Student: The target is a DUF2383 domain-containing protein from Dyella: MSRVPHYNALIRRGIDDRDLYRRALADVREPGLQALLAENLQTLDALIGDLQAQVHASGRTPARHGTLTGAIRSALAAMVTGLASNRDSAWVHYLARNECALLNSFEQQMAQASGESARVLRVQLSRLYGIHKDMHCLAGTNHG

The starting minibinder is: MLKKLLNEAADVFLEVLGQNLEDYPDEEMKDTAKKYTDIFLEEVRPFFKSEEDYQKYKKRVNKRAKEIVKKVKKAHAAQ

Backbone model:
Amino acid sequence: MSRVPHYNALIRRGIDDRDLYRRALADVREPGLQALLAENLQTLDALIGDLQAQVHASGRTPARHGTLTGAIRSALAAMVTGLASNRDSAWVHYLARNECALLNSFEQQMAQASGESARVLRVQLSRLYGIHKDMHCLAGTNHG
Amino acid sequence: MLKKLLNEAADVFLEVLGQNLEDYPDEEMKDTAKKYTDIFLEEVRPFFKSEEDYQKYKKRVNKRAKEIVKKVKKAHAAQ
Repeated sequence: MSRVPHYNALIRRGIDDRDLYRRALADVREPGLQALLAENLQTLDALIGDLQAQVHASGRTPARHGTLTGAIRSALAAMVTGLASNRDSAWVHYLARNECALLNSFEQQMAQASGESARVLRVQLSRLYGIHKDMHCLAGTNHG
Repeated sequence: MLKKLLNEAADVFLEVLGQNLEDYPDEEMKDTAKKYTDIFLEEVRPFFKSEEDYQKYKKRVNKRAKEIVKKVKKAHAAQ
């Protein structure tokens, strides 16, 4: 029976993913990719904001920054994509892989949730599945 | 090119380190910063060909992490 503490953990992981999208958006060059990343960034912002509102409504302080593990991951993303021969492709693959981890975290919380929490998480899962399809189709790893 | 990428990696890590440390009690900040900085340094170590270059980089990153801890503690004391 998990409530507010689990939302903050998901919020922090969502912020980690949003920070990666912000960095990727600043670095990728193809206009179509820029537009898609900006759209997915907006979706992540909405997801994070909705969960933060849930935490606030429960009388708790919403998480406002990502995780230290995510900081290390973001730093390594800069190394990996900067060394790649195709920067845009490297970002797409990195984001797709990182997005899978976030999706799994939401699915695990959903499996333990009930009632209103399950409904809230289901809405956010729907958003994440949309991002997942977009990114994996671009990466060429999705048979969809 | 590699030196520039390593410097950018440190900048990214240290920025988020500072943000995270704001949520820790003062007495835990130093150990927390050391723990995650050590993990970061081990992750970037394979990119160094020379142990001397790695140790110089490690010293610079550790110094910056200590400066962040001091800055965050100072901000806490002003509250």

All structures and outcomes here come from computation, not from experiment.

The first round is T32V. The binder's Thr32, on its second helix, only grazes the target's Leu68. Would this variant outcompete the starting design?

Tutor: Yes, it is predicted to, and it becomes the parent, the design we build on. Val32 still only grazes Leu68, while the binder's Phe40 now reaches the target's Ile72. Swapping a hydroxyl for a methyl may suit these nonpolar surroundings.

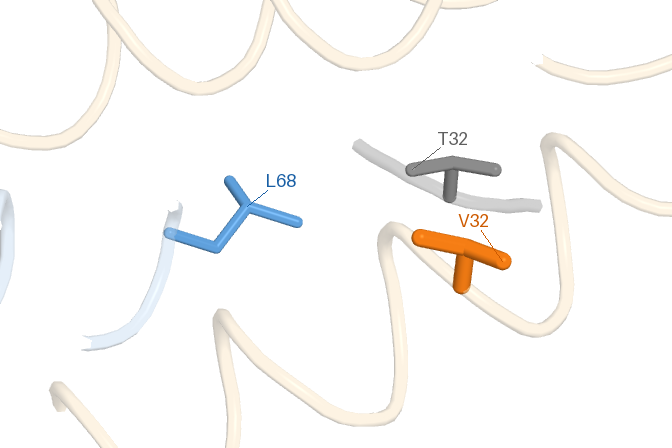
T32V beside the target's Leu68, with the old side chain gray, the new one orange and target residues blue. These views use one predicted model apiece and draw its polar contacts as dashes; the discussion ignores those that don't recur across predictions.

Student: On the binder's first helix, Leu6 touches the target's Met79 and Gln19 its His65. Suppose L6F/Q19N were introduced. What would happen to binding?

Tutor: It would probably weaken sharply, so the parent stays. The prediction finds no reliable placement for the binder. A bulkier ring or a shorter amide could be responsible; this round cannot separate them.

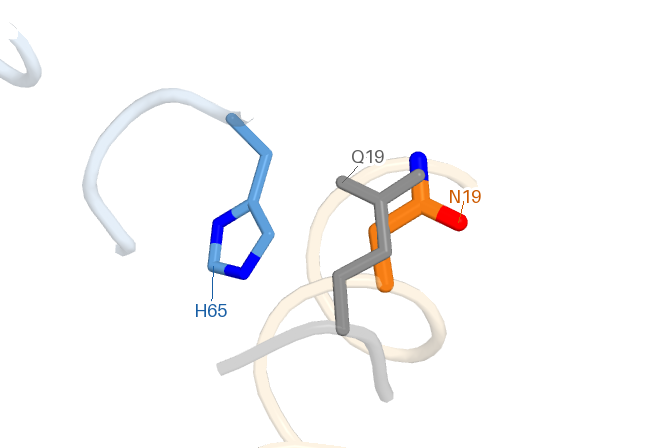
Q19N and the target's His65.

Student: The binder's Tyr36, on the second helix, rests against the target's Leu68. What is the net effect of Y36H?

Tutor: A large predicted loss, with no dependable bound structure. We keep Tyr36. Histidine is smaller and more polar, perhaps a poor cover for leucine.

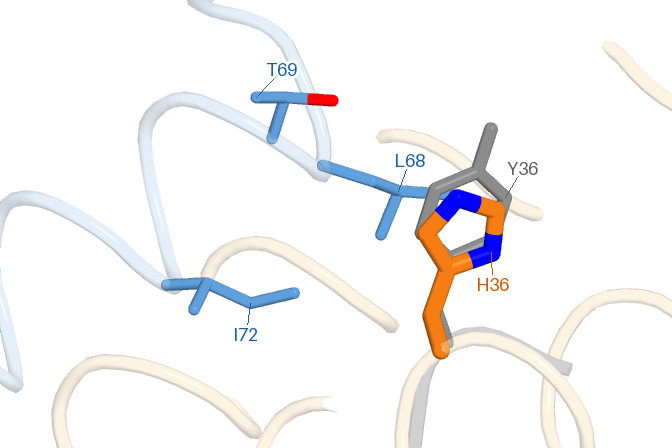
Y36H with the target's Leu68, Thr69 and Ile72.

Student: Val12, on the binder's first helix, meets the target's Arg23, Ser74 and Ala75. Does V12I improve recognition?

Tutor: Yes, predicted recognition improves, and this is the new parent. Ile12 touches the same residues, so its extra carbon may fill the space among them more snugly.

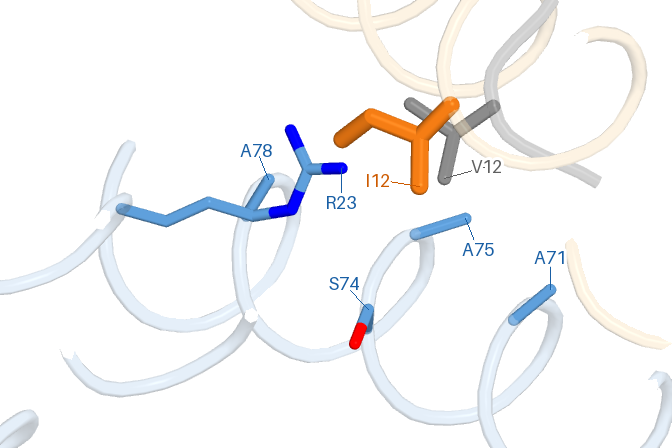
V12I among the target's Arg23, Ser74 and Ala75.

Student: Earlier on that helix, Leu5 contacts the target's Met79, Gly82 and Leu83, and Ala9 its Ala75 and Met79. Say whether L5K/A9I raises binding.

Tutor: It doesn't; predicted binding falls steeply, and both replacements are dropped. No trustworthy arrangement emerges. Lysine may bring charge into a greasy patch, or isoleucine may crowd a space sized for alanine.

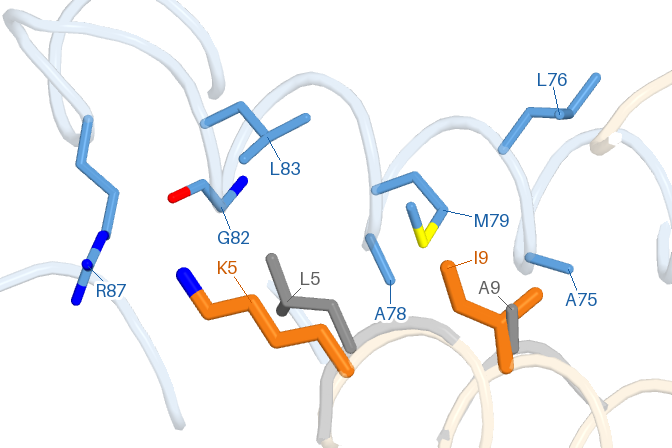
L5K/A9I laid onto the parent's pose, near the target's Ala75, Met79, Gly82 and Leu83.

Student: The binder's Asn20 hydrogen-bonds to the target's Arg12, His65 and Gly66 backbone, and touches Leu68. Consider N20Y. Does it raise, lower or preserve binding?

Tutor: It lowers predicted binding greatly, so Asn20 stays. Tyr20 lies along the target from His65 to Leu68 and keeps the Gly66 bond, but the bonds to Arg12 and His65 vanish. The binder's Gln19 also loses hold of His65. The ring probably disrupts a compact polar network.

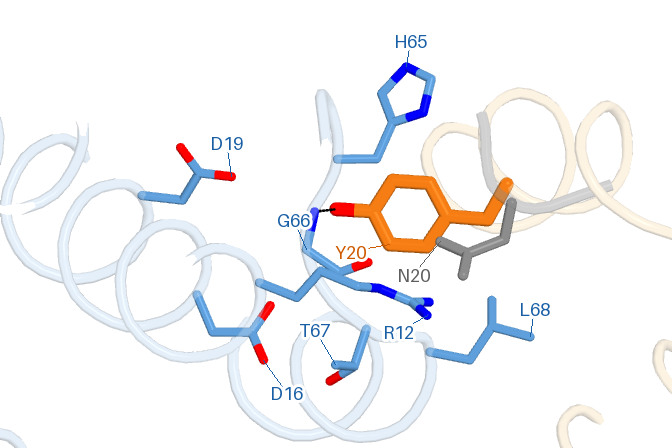
N20Y with the target's Arg12, His65, Gly66, Thr67 and Leu68.

Student: Back to the binder's Leu5, against the target's Met79, Gly82 and Leu83. Would L5E outcompete the parent?

Tutor: No, it is expected to lose badly and is set aside. The model cannot settle on a complex. Both variants with a charge here suffer, suggesting this patch needs a nonpolar partner, though only glutamate is tried alone.

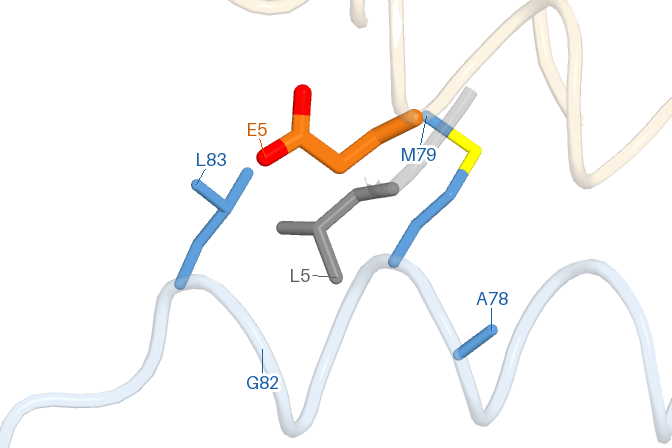
L5E facing the target's Met79, Gly82 and Leu83.

Student: Suppose N20H replaced the binder's asparagine that bonds to the target's Arg12, His65 and Gly66. What would happen?

Tutor: Predicted binding would weaken greatly, with no credible docking, so the parent stands. Histidine can hydrogen-bond, but like tyrosine it is a ring and probably cannot match the small amide's geometry.

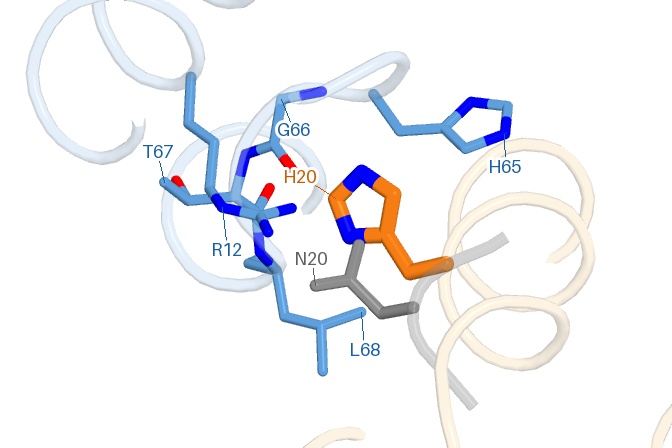
N20H near the target's Arg12, His65 and Gly66.

Student: The binder's Gln19 leans on the target's His65 and makes a backbone hydrogen bond with it. What is the net effect of Q19E?

Tutor: A net loss in predicted binding, so we keep glutamine. Glu19 retains the backbone bond but no longer rests on His65. A charged tip may prefer water to that contact.

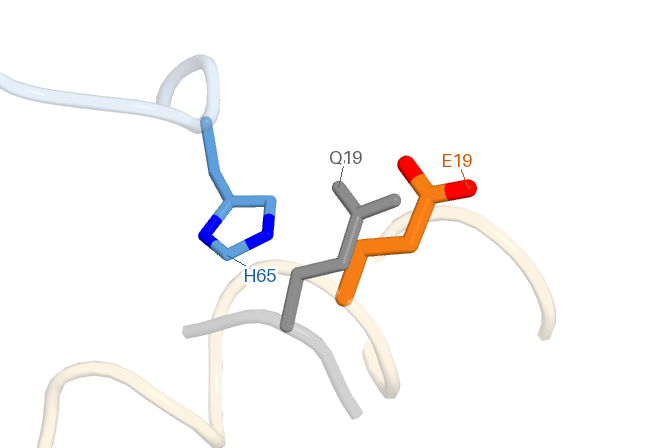
Q19E beside the target's His65.

Student: Does Q19V/I39A improve recognition? Gln19 holds the target's His65, and Ile39, on the binder's second helix, touches its Ile72.

Tutor: No, modelled recognition is far worse and the binder's placement becomes uncertain. Neither is kept. Both shorten a contacting side chain, and either could account for the loss.

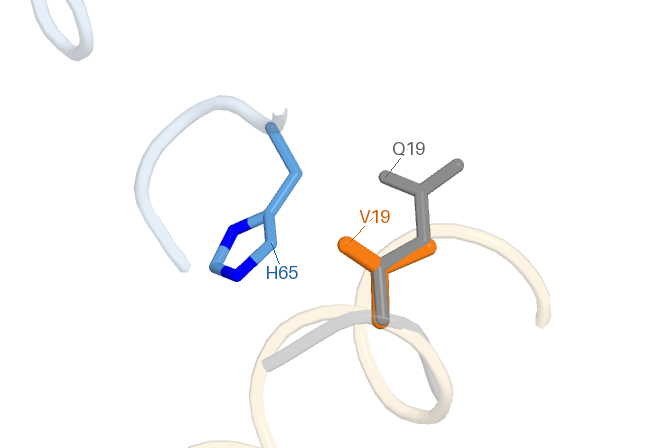
Q19V laid onto the parent's pose, by the target's His65.

Student: Say whether Q19N alone, at that same contact with the target's His65, raises binding.

Tutor: It doesn't; the predicted drop is large, with no convincing complex, and Gln19 stays. Asparagine keeps the amide but is a carbon shorter, so reach seems to matter as well as neutrality. This replacement could explain the L6F/Q19N result by itself, leaving Phe6 unjudged.

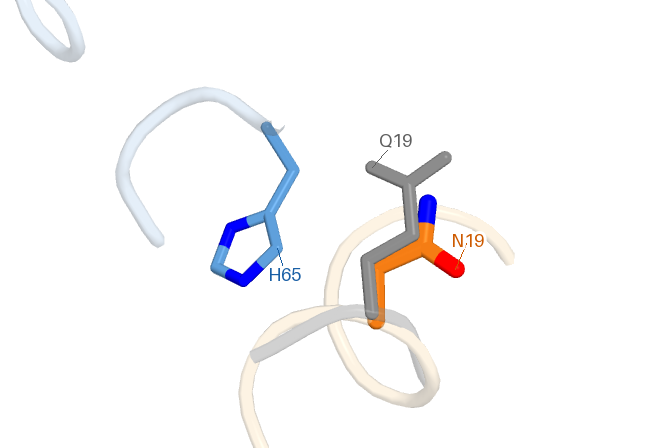
Q19N next to the target's His65.

Student: Consider E8K. Glu8, on the binder's first helix, makes no consistent contact with the target. Does it raise, lower or preserve binding?

Tutor: It raises predicted binding, giving a new parent. Lys8 has no lasting contact in this round either, so the contacts don't explain the gain.

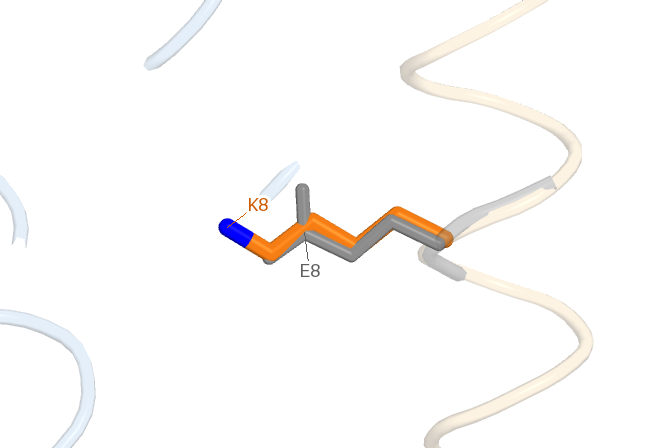
E8K, with no target residue close enough to draw.

Student: The binder's Ile12 sits against the target's Arg23, Ser74 and Ala75, and its Glu43, on the second helix, against Leu76. Would I12D/E43D outcompete the parent?

Tutor: No, it is predicted to lose heavily and is discarded. Asp12 forms a salt bridge with Arg23 but gives up Ser74 and Ala75, while Asp43 still touches Leu76. The binder's Phe40 leaves Ala75, and its Lys8 comes near the like-charged Arg23. The bridge probably cannot repay the lost packing, though Asp43 may share the blame.

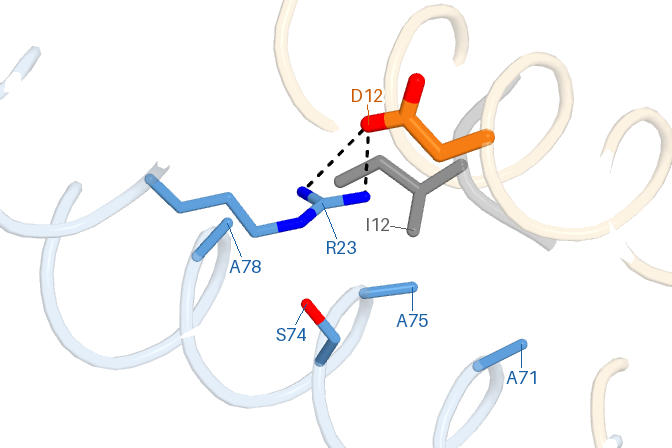
I12D with the target's Arg23, Ser74 and Ala75.

Student: Suppose I12V/Y36F were introduced. Ile12 has those same partners, and Tyr36 covers the target's Leu68. What would happen?

Tutor: Binding is expected to weaken considerably, so the parent is unchanged. Val12 keeps its partners, and Phe36 touches both Leu68 and Ile72. The binder's Phe13 gains the target's Ala71, but Phe40 loses Ile72. Undoing V12I probably costs something, and the missing tyrosine hydroxyl may too.

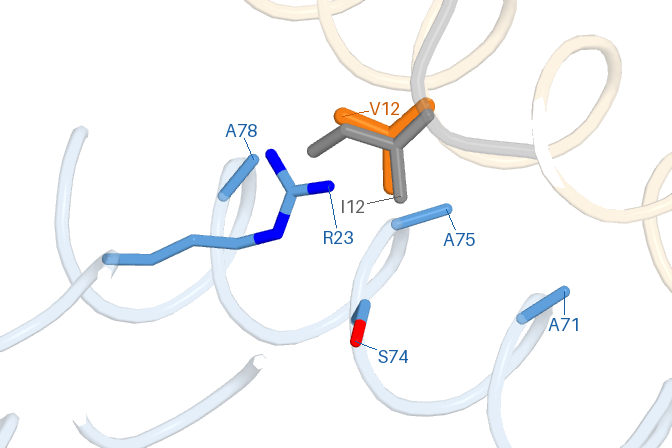
I12V amid the target's Arg23, Ser74 and Ala75.

Student: Val16, on the binder's first helix, touches the target's Ala71, while Met29, on the second, has no regular partner on the target. What is the net effect of V16G/M29A?

Tutor: A net predicted gain, and both are carried forward. Gly16 only brushes the target's Leu68 and Ala71, and Ala29 stays out of contact. Glycine usually destabilizes a helix, but less bulk might let the surfaces settle together. Neither replacement can be credited alone.

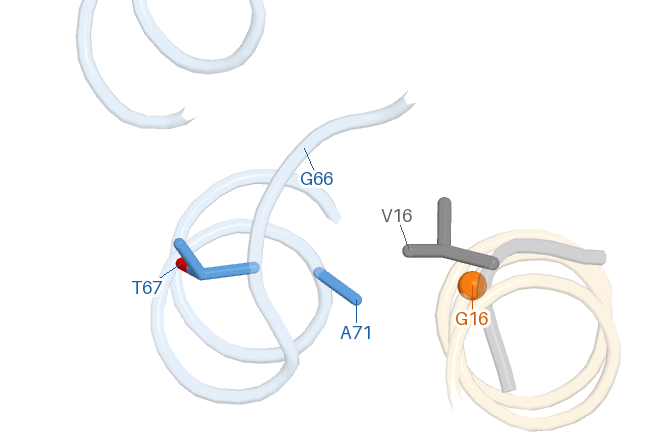
V16G near the target's Gly66, Thr67 and Ala71.

Student: The binder's Asp23 hydrogen-bonds to the target's His65, and its Phe40 contacts Ile72 and Ala75. Does D23Y/F40V improve recognition?

Tutor: No, predicted recognition worsens, and we keep the parent. Tyr23 lies against the target's Arg12 and His65 without that bond, and Val40 reaches only Ile72. The binder's Gln19 loses its backbone bond to His65, and Asn20 no longer rests on that histidine. Crowding at the target's loop or thinner packing on its helix could be responsible.

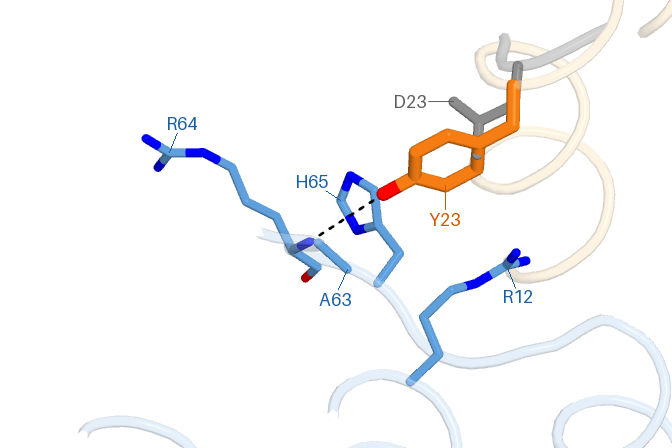
D23Y by the target's Arg12 and His65.

Student: Phe47, on the binder's second helix, covers the target's Met79 and Leu83. Say whether F47V raises binding.

Tutor: It doesn't; predicted binding is about flat, and Phe47 stays. Val47 touches only Met79, while the binder's Leu2 loses Leu83 and Leu5 loses Met79. This end of the interface apparently tolerates some loosening.

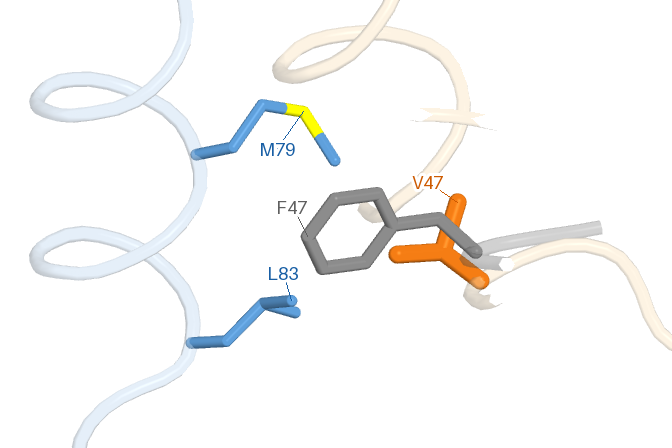
F47V with the target's Met79 and Leu83.

Student: Consider D23G, at the binder aspartate bonded to the target's His65. Does it raise, lower or preserve binding?

Tutor: It roughly preserves predicted binding and is not adopted. Gly23 makes no persistent contact, so the bond seems dispensable. The D23Y/F40V loss therefore more likely came from tyrosine's bulk or from Val40.

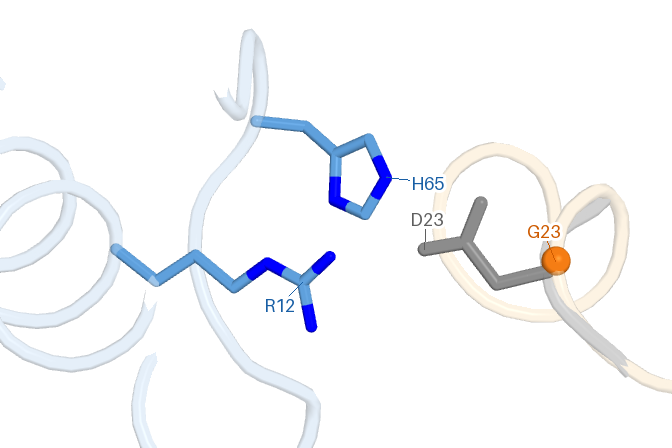
D23G near the target's Arg12 and His65.

Student: The binder's Phe40 lies on the target's Ile72 and Ala75. Would F40Y outcompete the parent?

Tutor: Plausibly not; the predictions look evenly matched, so Phe40 remains. Tyr40 keeps both contacts, suggesting the ring does the work and the hydroxyl is merely tolerated.

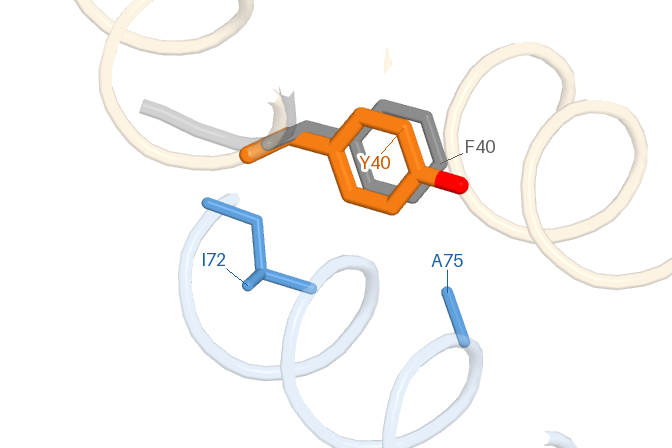
F40Y against the target's Ile72 and Ala75.

Student: Which design comes out best overall?

Tutor: The one carrying E8K/V12I/V16G/M29A/T32V. It is predicted to bind far better than the start, with a confidently modelled interface in which Lys8 now touches the target's Ala78.

Its sequence is: MLKKLLNKAADIFLEGLGQNLEDYPDEEAKDVAKKYTDIFLEEVRPFFKSEEDYQKYKKRVNKRAKEIVKKVKKAHAAQ

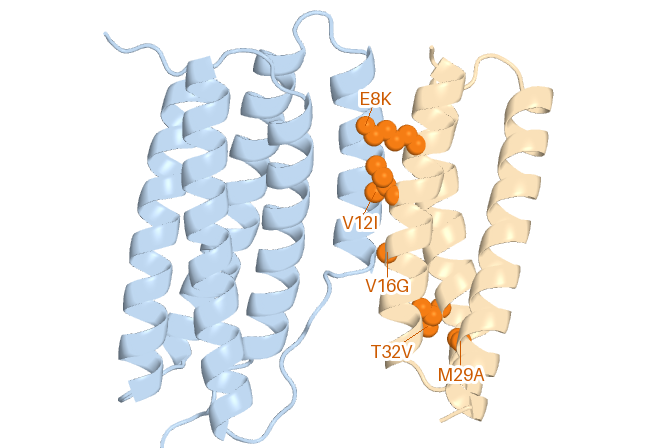
The final complex, with the target pale blue, the binder pale orange and side chains that differ from the start as orange spheres.

Student: What does this target want from a binder?

Tutor: The predictions favor largely nonpolar cover along the target's helix from Leu68 to Leu83. On the binder, that means leucine at 5, isoleucine over valine at 12, tyrosine at 36 and an aromatic ring at 40. Ala9 and Ile39 also line this surface, but are changed only in pairs, so their importance is less certain.

At the target's His65 loop, the predictions favor neutral amides of particular lengths, the binder's Gln19 and Asn20. Binder positions 23 and 47 tolerate smaller residues. Val32, Lys8 and the Gly16/Ala29 pair are favored despite little direct contact.

They argue against charge at binder position 5, histidine at 36, rings at 20, and shorter or acidic side chains at 19, and probably against trading the packing at 12 for a salt bridge.